The target is ribosomal silencing factor RsfS from Halobacteroidaceae.

Target sequence: MELGDVETNKLAKKIASAAAKKAEDLLVLDMREITTLADYFIICSGSSTPHVRAILNAIGDDLEEEVRPVRKEGTDNNRWIVLDYADVIVHIFHQEEREHYNLEKLWGDAKEVSWQDL

Starting minibinder: SEEEKKELREEYKEWKMDFLKNMIEAAKEEESEGIPMPGGIALKFIVVHMAKDDKEFARELIKILRDALNDPNISPRLRKAIEEAIKELEKILQ

A model of the two together, with the target as the first chain:
Amino acid sequence: MELGDVETNKLAKKIASAAAKKAEDLLVLDMREITTLADYFIICSGSSTPHVRAILNAIGDDLEEEVRPVRKEGTDNNRWIVLDYADVIVHIFHQEEREHYNLEKLWGDAKEVSWQDL
Amino acid sequence: SEEEKKELREEYKEWKMDFLKNMIEAAKEEESEGIPMPGGIALKFIVVHMAKDDKEFARELIKILRDALNDPNISPRLRKAIEEAIKELEKILQ
């Protein structure tokens, strides 16, 4: 395990831990053998747009002093928020959008990981 | 059988192309109602993953994305997202 992998795993674990405080259906995918664009995807859901915003805020509150996303999208309507932490990409969905887009099927060849073991 | 596995892979490619077309059409509808979809981050990760290292399929995905740019009514945000996705796919062709 290389040093860069340790820091990325710690980042993914911290983000997943923060999201898990509020999120439903949290899923962490190991993307390292799938793409060069990111090491992990974190996918999770809220049951309403205020719930999606609460998940976003929980992540921000835990991470803001250490690391900020390079880019974020979707915060205008809170139905599909993407947080780009470079090596870790977070998808926060309203449940309707998660079912509609079904990203789990798209990345069905990626390995699901237990974030607690990171 | 290997023939059945090949047919399933081709059906999956067709599903991916339909997914991309439908996602772009949904994005146009949401923006016409003033609700933007997530832009270039989501789209580029989706199409790069769809293509993986398949250059011929990457060209098919680029064709779909370029055809979408021909719609004069797409928003600047959606246009930029599509252009970023094409740029990432073109790296696969290098």
């Amino acid at each position: 395990m290389e040093l860069g992998d340790v820091e990325t795993n710690k980042l993914a674990k911290k983000i997943a831990s923060a999201a898990a405080k509020k999120a439903e259906d949290l899923l962490v995918l190991d993307m390292r053998e799938i793409t060069t664009l990111a090491d992990y995807f974190i996918i999770c859901s809220g049951s309403s747009t205020p719930h999606v915003r609460a998940i976003l805020n929980a992540i921000g509150d835990d991470l803001e002093e250490e690391v900020r996303p390079v880019r974020k999208e979707g915060t205008d309507n809170n139905r599909w928020i993407v947080l780009d932490y470079a090596d870790v990409i977070v998808h926060i969905f309203h449940q309707e959008e998660r079912e509609h887009y079904n990203l789990e099927k798209l990345w069905g060849d990626a390995k699901e990981v237990s974030w607690q073991d990171l | 059988s290997e023939e059945e596995k090949k047919e399933l892979r081709e059906e999956y490619k067709e599903w991916k192309m339909d997914f991309l077309k439908n996602m772009i059409e949904a994005a146009k509808e949401e923006e016409s109602e003033g609700i933007p979809m997530p832009g270039g981050i989501a789209l580029k990760f989706i199409v790069v993953h769809m293509a993986k290292d398949d250059k011929e399929f990457a060209r098919e995905l680029i064709k779909i994305l370029r055809d979408a740019l021909n719609d004069p009514n797409i928003s600047p945000r959606l246009r930029k997202a599509i252009e970023e996705a094409i740029k990432e796919l073109e790296k696969i062709l290098q």

All structures and binding outcomes here are computed predictions, with no measured affinities behind them.

## Variant 1

Y12E/P38D/I46Y lowers predicted affinity relative to the starting design, which remains the reference. There, binder Pro38 rests against target Trp80, and binder Ile46 against target Leu103, Leu106 and Trp107. The variant cannot be placed reliably, perhaps because a carboxylate and a bulky phenol fit these nonpolar sites poorly.

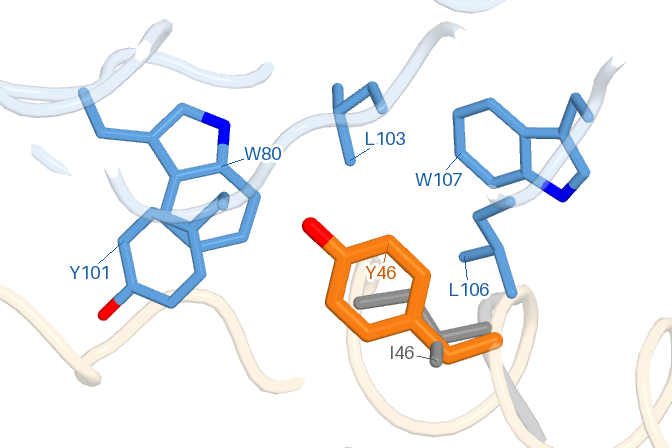
I46Y, with the old side chain gray, the new one orange, and target residues including Leu103, Leu106 and Trp107 blue. The close-ups each come from a single predicted structure, whose polar contacts are dashed; some don't hold up in repeat predictions, and the text doesn't count them.

## Variant 2

I35P/I41M/F45Y leaves predicted affinity about level and is not retained. The binder shifts: its Pro35 meets target His100 and Tyr101 instead of Asn77, and its Met41 adds target Lys72 and Asp84. Losses may offset these gains, as binder Ile46 parts from target Leu103 and Trp107.

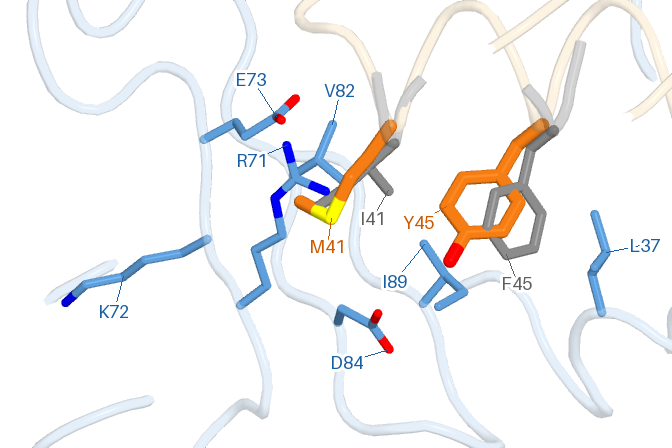
I41M/F45Y with target Leu37, Arg71, Glu73, Val82 and Ile89.

## Variant 3

With W15Y/M23L/F45I, binding is about as likely by the model, and the reference stands. Binder Tyr15 preserves the contacts with target Lys105 and Leu106, while binder Leu23 loses target Trp80. Binder Ile45 trades the target's Leu37, Ala38, Phe41 and Ile89 for Val82, suggesting that a ring is dispensable here.

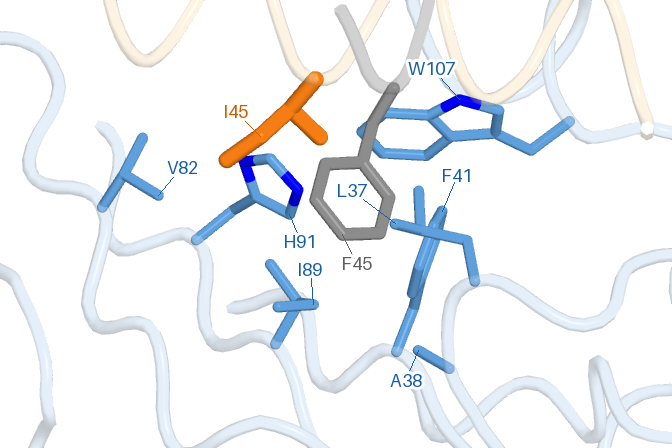
F45I with target Leu37, Phe41, Val82 and Ile89.

## Variant 4

Predicted affinity is lower for F19Y/M23E/A42R, which is set aside. In the reference, binder Phe19, Met23 and Ala42 together cover target Trp80 and Tyr101. No dependable complex emerges for the variant; burying new charges against those rings is a plausible cause.

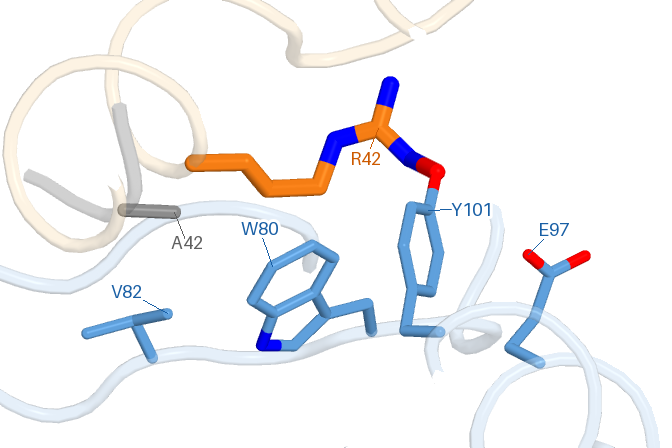
A42R with target Trp80, Val82, Glu97 and Tyr101.

## Variant 5

E30K/M37L/G39A is more likely to bind, by the model, and becomes the reference. Binder Lys30 replaces a glutamate close to target Glu97, presumably relieving repulsion. In the binder's loop, Leu37 reaches target Tyr101, where methionine had no lasting contact, while binder Ala39 only grazes target Glu73. The individual contributions are unresolved.

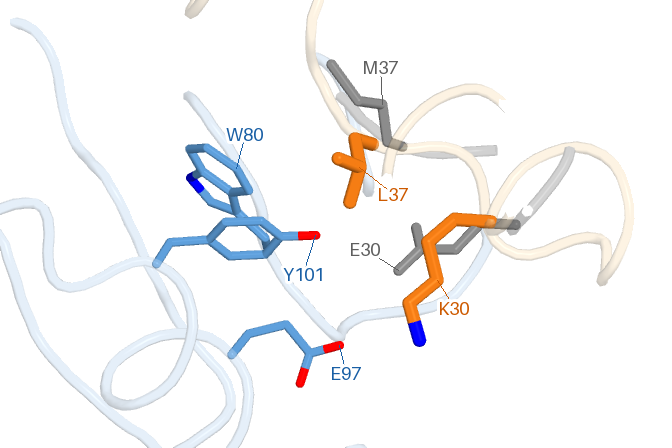
E30K/M37L with target Trp80, Glu97 and Tyr101.

## Variant 6

K30Y/G40Y/I46E/K52Y has far lower predicted affinity and is dropped. Its placement is uncertain, but the old contacts suggest several costs. Binder Lys52 formed a salt bridge with target Asp109, binder Ile46 gave target Leu106 a nonpolar partner, and tyrosine could crowd the site where binder Gly40 made backbone hydrogen bonds to target Arg71 and Glu73.

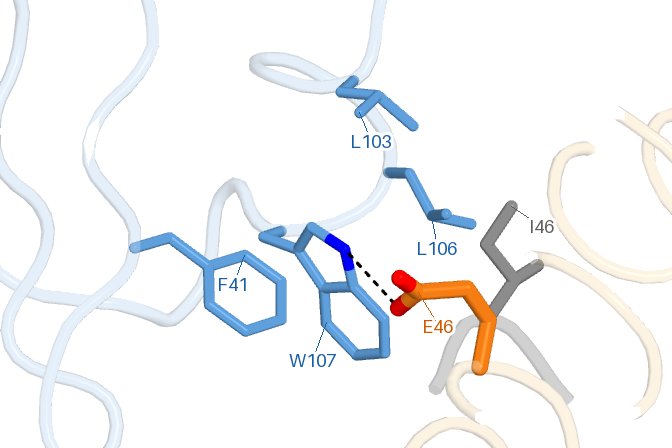
I46E with target Phe41, Leu103, Leu106 and Trp107.

## Variant 7

By the model, A42I/I46R/E84D is much less likely to bind, so the reference holds. No credible binding geometry is found. Arginine at binder position 46 would put charge beside target Leu106, and the shorter binder Asp84 might not reach target Arg71. Added bulk at binder position 42, facing target Trp80, could also matter.

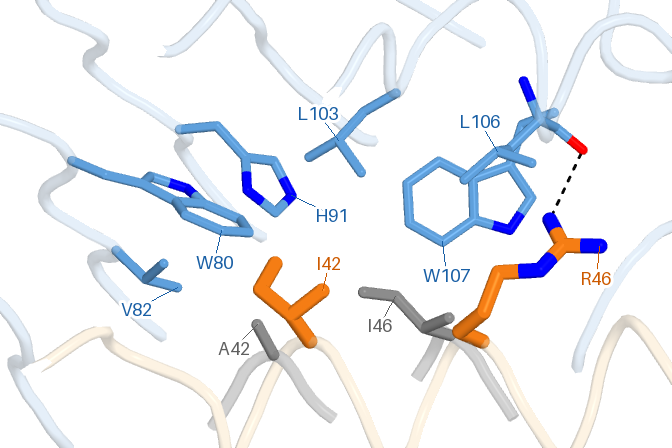
A42I/I46R with target Trp80, Val82, Leu106 and Trp107.

## Variant 8

I35V/A39L/I46K sharply lowers predicted affinity and is discarded. The replaced residues lay by target Asn77, Glu73 and Leu106, respectively, and the new contacts cannot be assigned. Charges of either sign at binder position 46 now accompany large losses, suggesting a nonpolar requirement, although other substitutions are present each time.

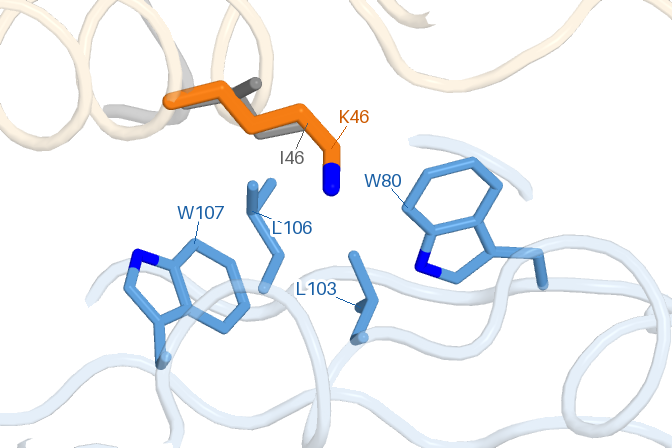
I46K with target Trp80, Leu103, Leu106 and Trp107.

## Variant 9

The model rates I41Y/F45Y/K52R/E88Y less likely to bind, and it is not kept. In a shifted complex, binder Tyr41 retains only target Glu73, and binder Tyr45 only target Ile89. The backbone hydrogen bonds to Glu73 disappear, although binder Arg52 still pairs with target Asp109. Since variant 2 tolerates F45Y, the ring at position 41 is the stronger suspect.

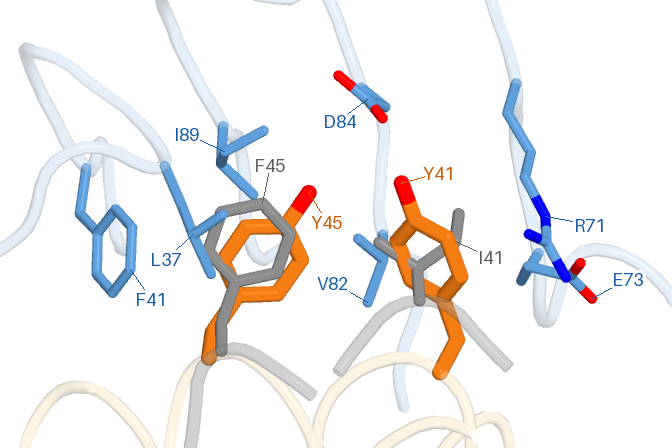
I41Y/F45Y with target Phe41, Glu73, Val82 and Ile89.

## Variant 10

K30Y/L37I/I41L gives lower predicted affinity, leaving the reference in place. Binder Tyr30 meets target Tyr101, while binder residue 37 moves from that ring to target Trp80. Binder Leu41 keeps most of isoleucine's partners, but binder Ile35 leaves target Asn77, so a less well seated loop may contribute.

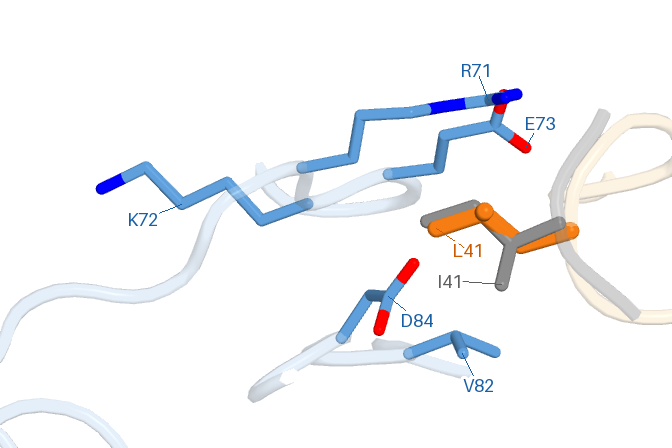
I41L with target Arg71, Lys72, Glu73, Val82 and Asp84.

## Variant 11

Predicted affinity falls with I35L/K44H, and neither substitution is retained. Binder Leu35 still touches target Asn77. Binder His44 contacts target Leu37 and replaces a lysine unfavorably close to target Arg71. These contacts do not explain the decline.

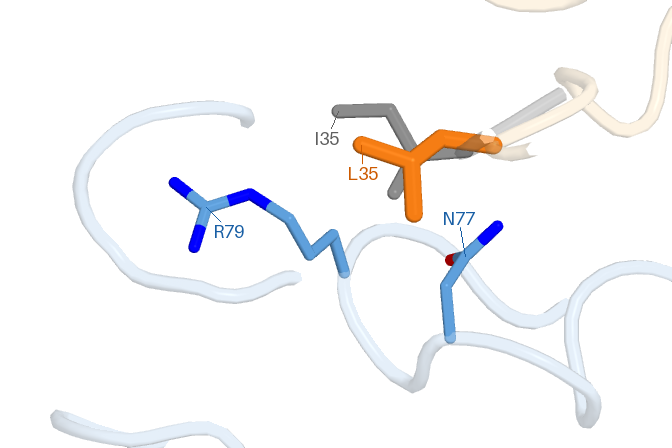
I35L with target Asn77 and Arg79.

## Variant 12

A26S/P36F/P38K/E88N is far less likely to bind, by the model, and goes no further. Of the replaced binder residues, only Pro38 was well engaged, nestling among target Glu73, Trp80 and Val82. The variant has no trustworthy placement; removing both prolines may loosen the loop, and lysine may suit that largely nonpolar site poorly.

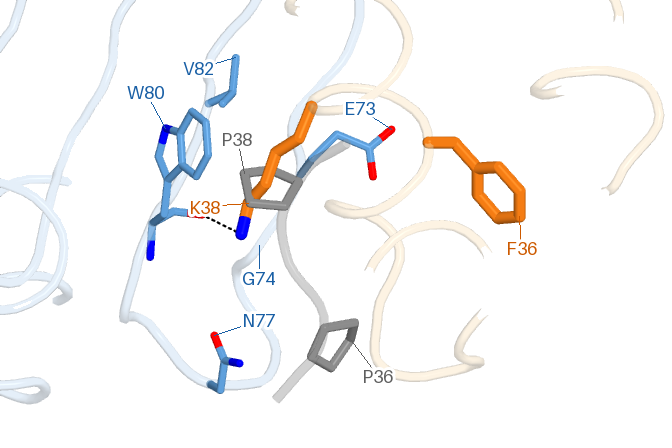
P36F/P38K with target Glu73, Asn77, Trp80 and Val82.

## Variant 13

H49F raises predicted affinity and is carried forward. The binder's histidine touched target Ile34, Leu106 and Trp107, with hydrogen bonds to Asp109 and the Leu106 backbone. Phenylalanine gives up those bonds and settles against target Met31, Phe41 and Trp107. The gain belongs to this substitution alone and suggests that hydrophobic burial outweighs the lost polar contacts.

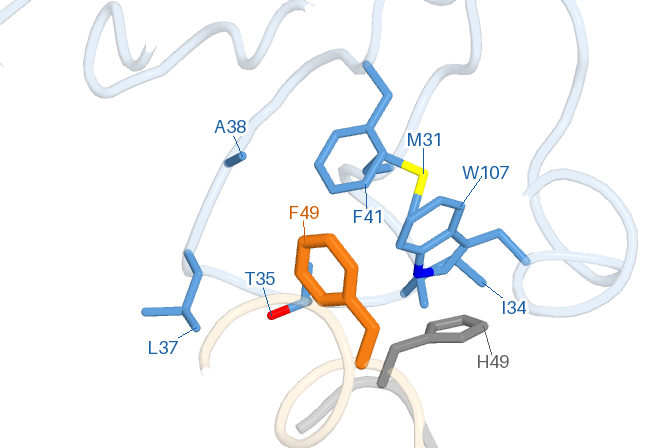
H49F with target Met31, Ile34, Phe41 and Trp107.

## Variant 14

For Y12A/K52L/E88R, predicted affinity is much lower, and the reference is unchanged. Binder Ala12 cannot make tyrosine's hydrogen bond to the target Lys105 backbone, and binder Leu52 only brushes target Ile34, which lysine lay against. The backbone bond from binder Gly40 to target Arg71 also goes. These losses may act together.

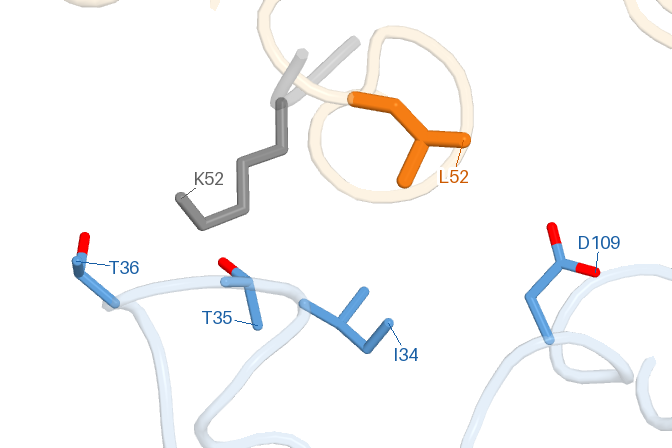
K52L with target Ile34, Thr35, Thr36 and Asp109.

## Variant 15

A26S/A42V/F45L has higher predicted affinity and takes over as the reference. Binder Val42 offers target Trp80 more nonpolar surface than alanine, while binder Leu45 keeps target Leu37, Phe41 and Ile89. Binder Ser26 stays marginal to target Tyr101. A better fit of the second helix is plausible, though contacts elsewhere are both gained and lost.

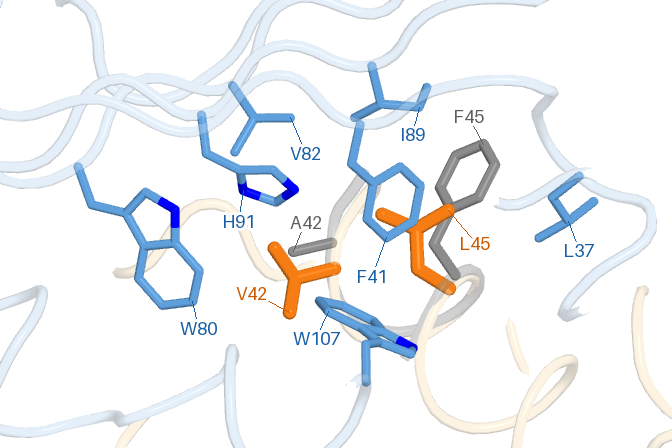
A42V/F45L with target Leu37, Phe41, Trp80 and Ile89.

## Variant 16

With I35A/P36I/I41A/E88Q, binding is far less likely by the model, and the set is dropped. Binder Ala41 keeps its backbone bond to target Glu73 but no longer reaches target Arg71 or Lys72. Binder residues 35 and 36 largely release target Asn77, and binder Glu84 loses its salt bridge to target Arg71. Thinner packing along this edge probably contributes.

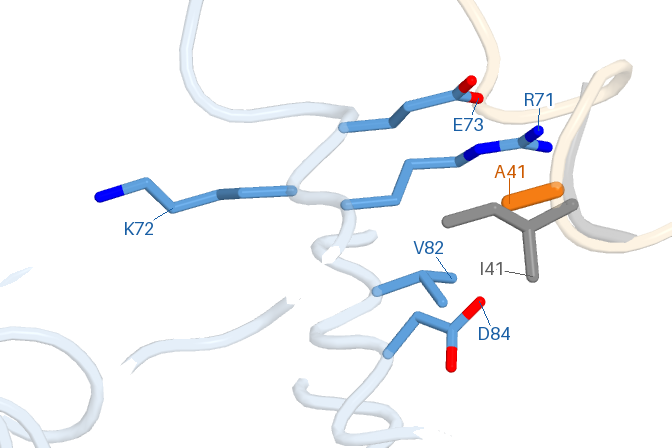
I41A with target Arg71, Lys72, Glu73 and Val82.

## Variant 17

M23F/K44E is more likely to bind, by the model, and both substitutions are kept. Binder Phe23 spans target Trp80 and Tyr101, where methionine reached only Tyr101. Binder Glu44 turns a like-charge encounter with target Arg71 into a salt bridge, replacing the one from binder Glu84. Aromatic packing, charge complementarity or both could account for the gain.

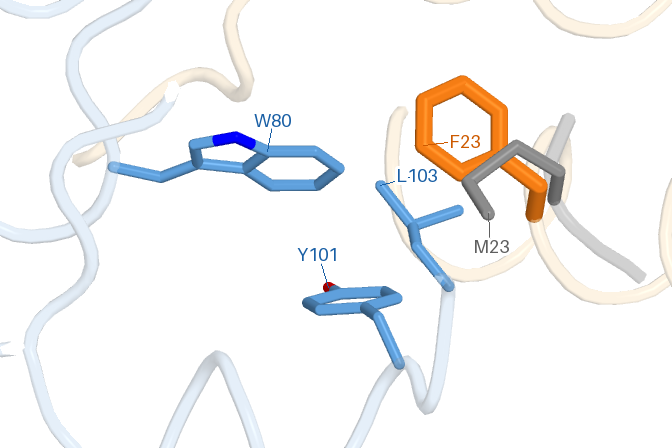
M23F with target Trp80, Tyr101 and Leu103.

## Variant 18

Predicted affinity is higher with Y12R/K16Y/F19Y/R77H, which becomes the reference. On the binder's first helix, Arg12 forms a salt bridge with target Asp109, Tyr16 gains target Leu106, and Tyr19 hydrogen-bonds to the target Tyr101 backbone. Binder His77 adds a hydrogen bond to target Glu73. Together these appear to outweigh the lost contact between binder Ile46 and target Leu106.

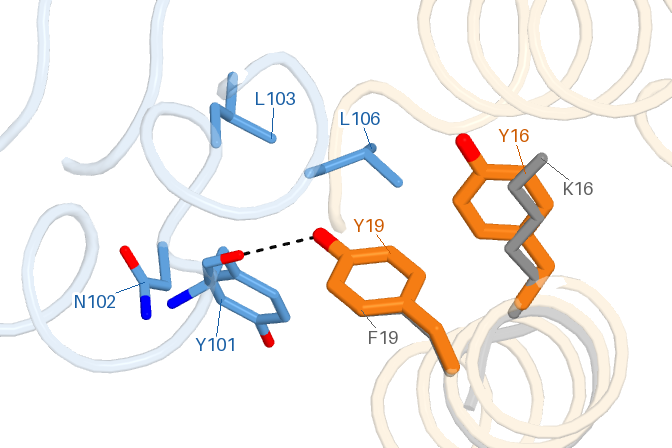
K16Y/F19Y with target Tyr101, Asn102, Leu103 and Leu106.

## Variant 19

W15Y/L37M/F49H/H77R makes little difference to predicted affinity and is not adopted. Binder His49 hydrogen-bonds to target Trp107 and the Leu106 backbone but loses target Ile34, while binder Arg77 lets go of target Glu73. Added packing, of binder Met37 with target Trp80 and binder Ile46 with target Leu106, may compensate for reversing H49F.

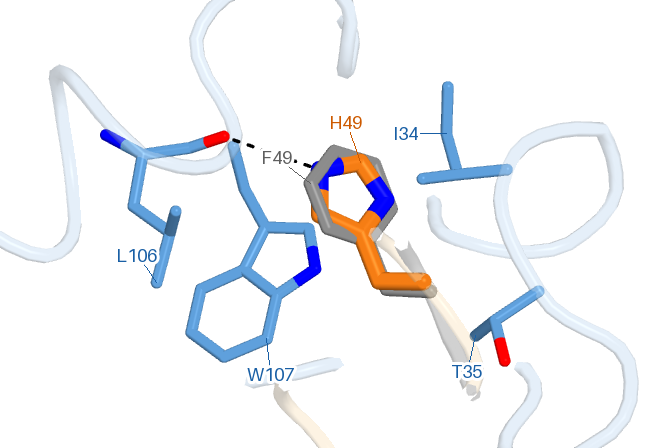
F49H with target Ile34, Thr35, Leu106 and Trp107.

## Final design and interface preferences

Variant 18 is the best design, with far higher predicted affinity than the start and a confidently modelled interface. It accumulates E30K/M37L/G39A, H49F, A26S/A42V/F45L, M23F/K44E and Y12R/K16Y/F19Y/R77H.

Final sequence: SEEEKKELREERKEWYMDYLKNFIESAKEKESEGIPLPAGIVLELIVVFMAKDDKEFARELIKILRDALNDPNISPHLRKAIEEAIKELEKILQ

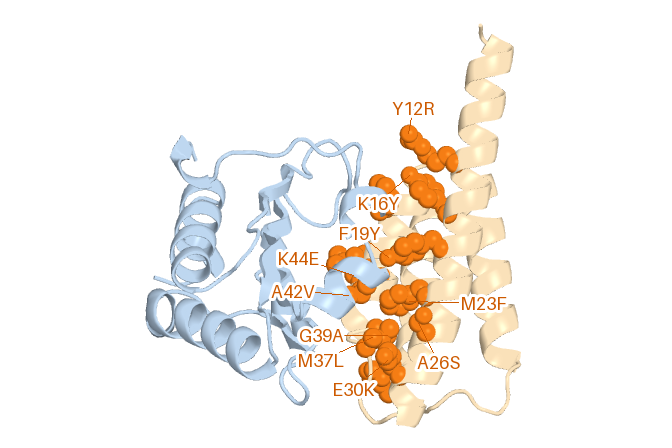
The final complex, with the target pale blue, the binder pale orange and side chains that differ from the start as orange spheres.

The predictions favor a nonpolar binder face. Binder Phe23, Leu37, Pro38 and Val42 cover the target's Trp80 and Tyr101 patch, and aromatic residues at binder positions 15, 16 and 19 surround target Leu106. Binder Leu45 and Phe49 fill the region around target Ile34, Leu37, Phe41 and Trp107. Beside target Glu73, glycine at binder position 40 and a sizeable aliphatic residue at 41 support backbone hydrogen bonds.

Around this core, the predictions favor complementary polar groups: an acid at binder position 44 for target Arg71, a base at 12 for target Asp109, and no acid at 30 near target Glu97. They disfavor charge at binder positions 38, 42 and 46, tyrosine at 40, 41 or 46, and alanine at 41. Only H49F is tested alone, so the other preferences are inferred from combined substitutions.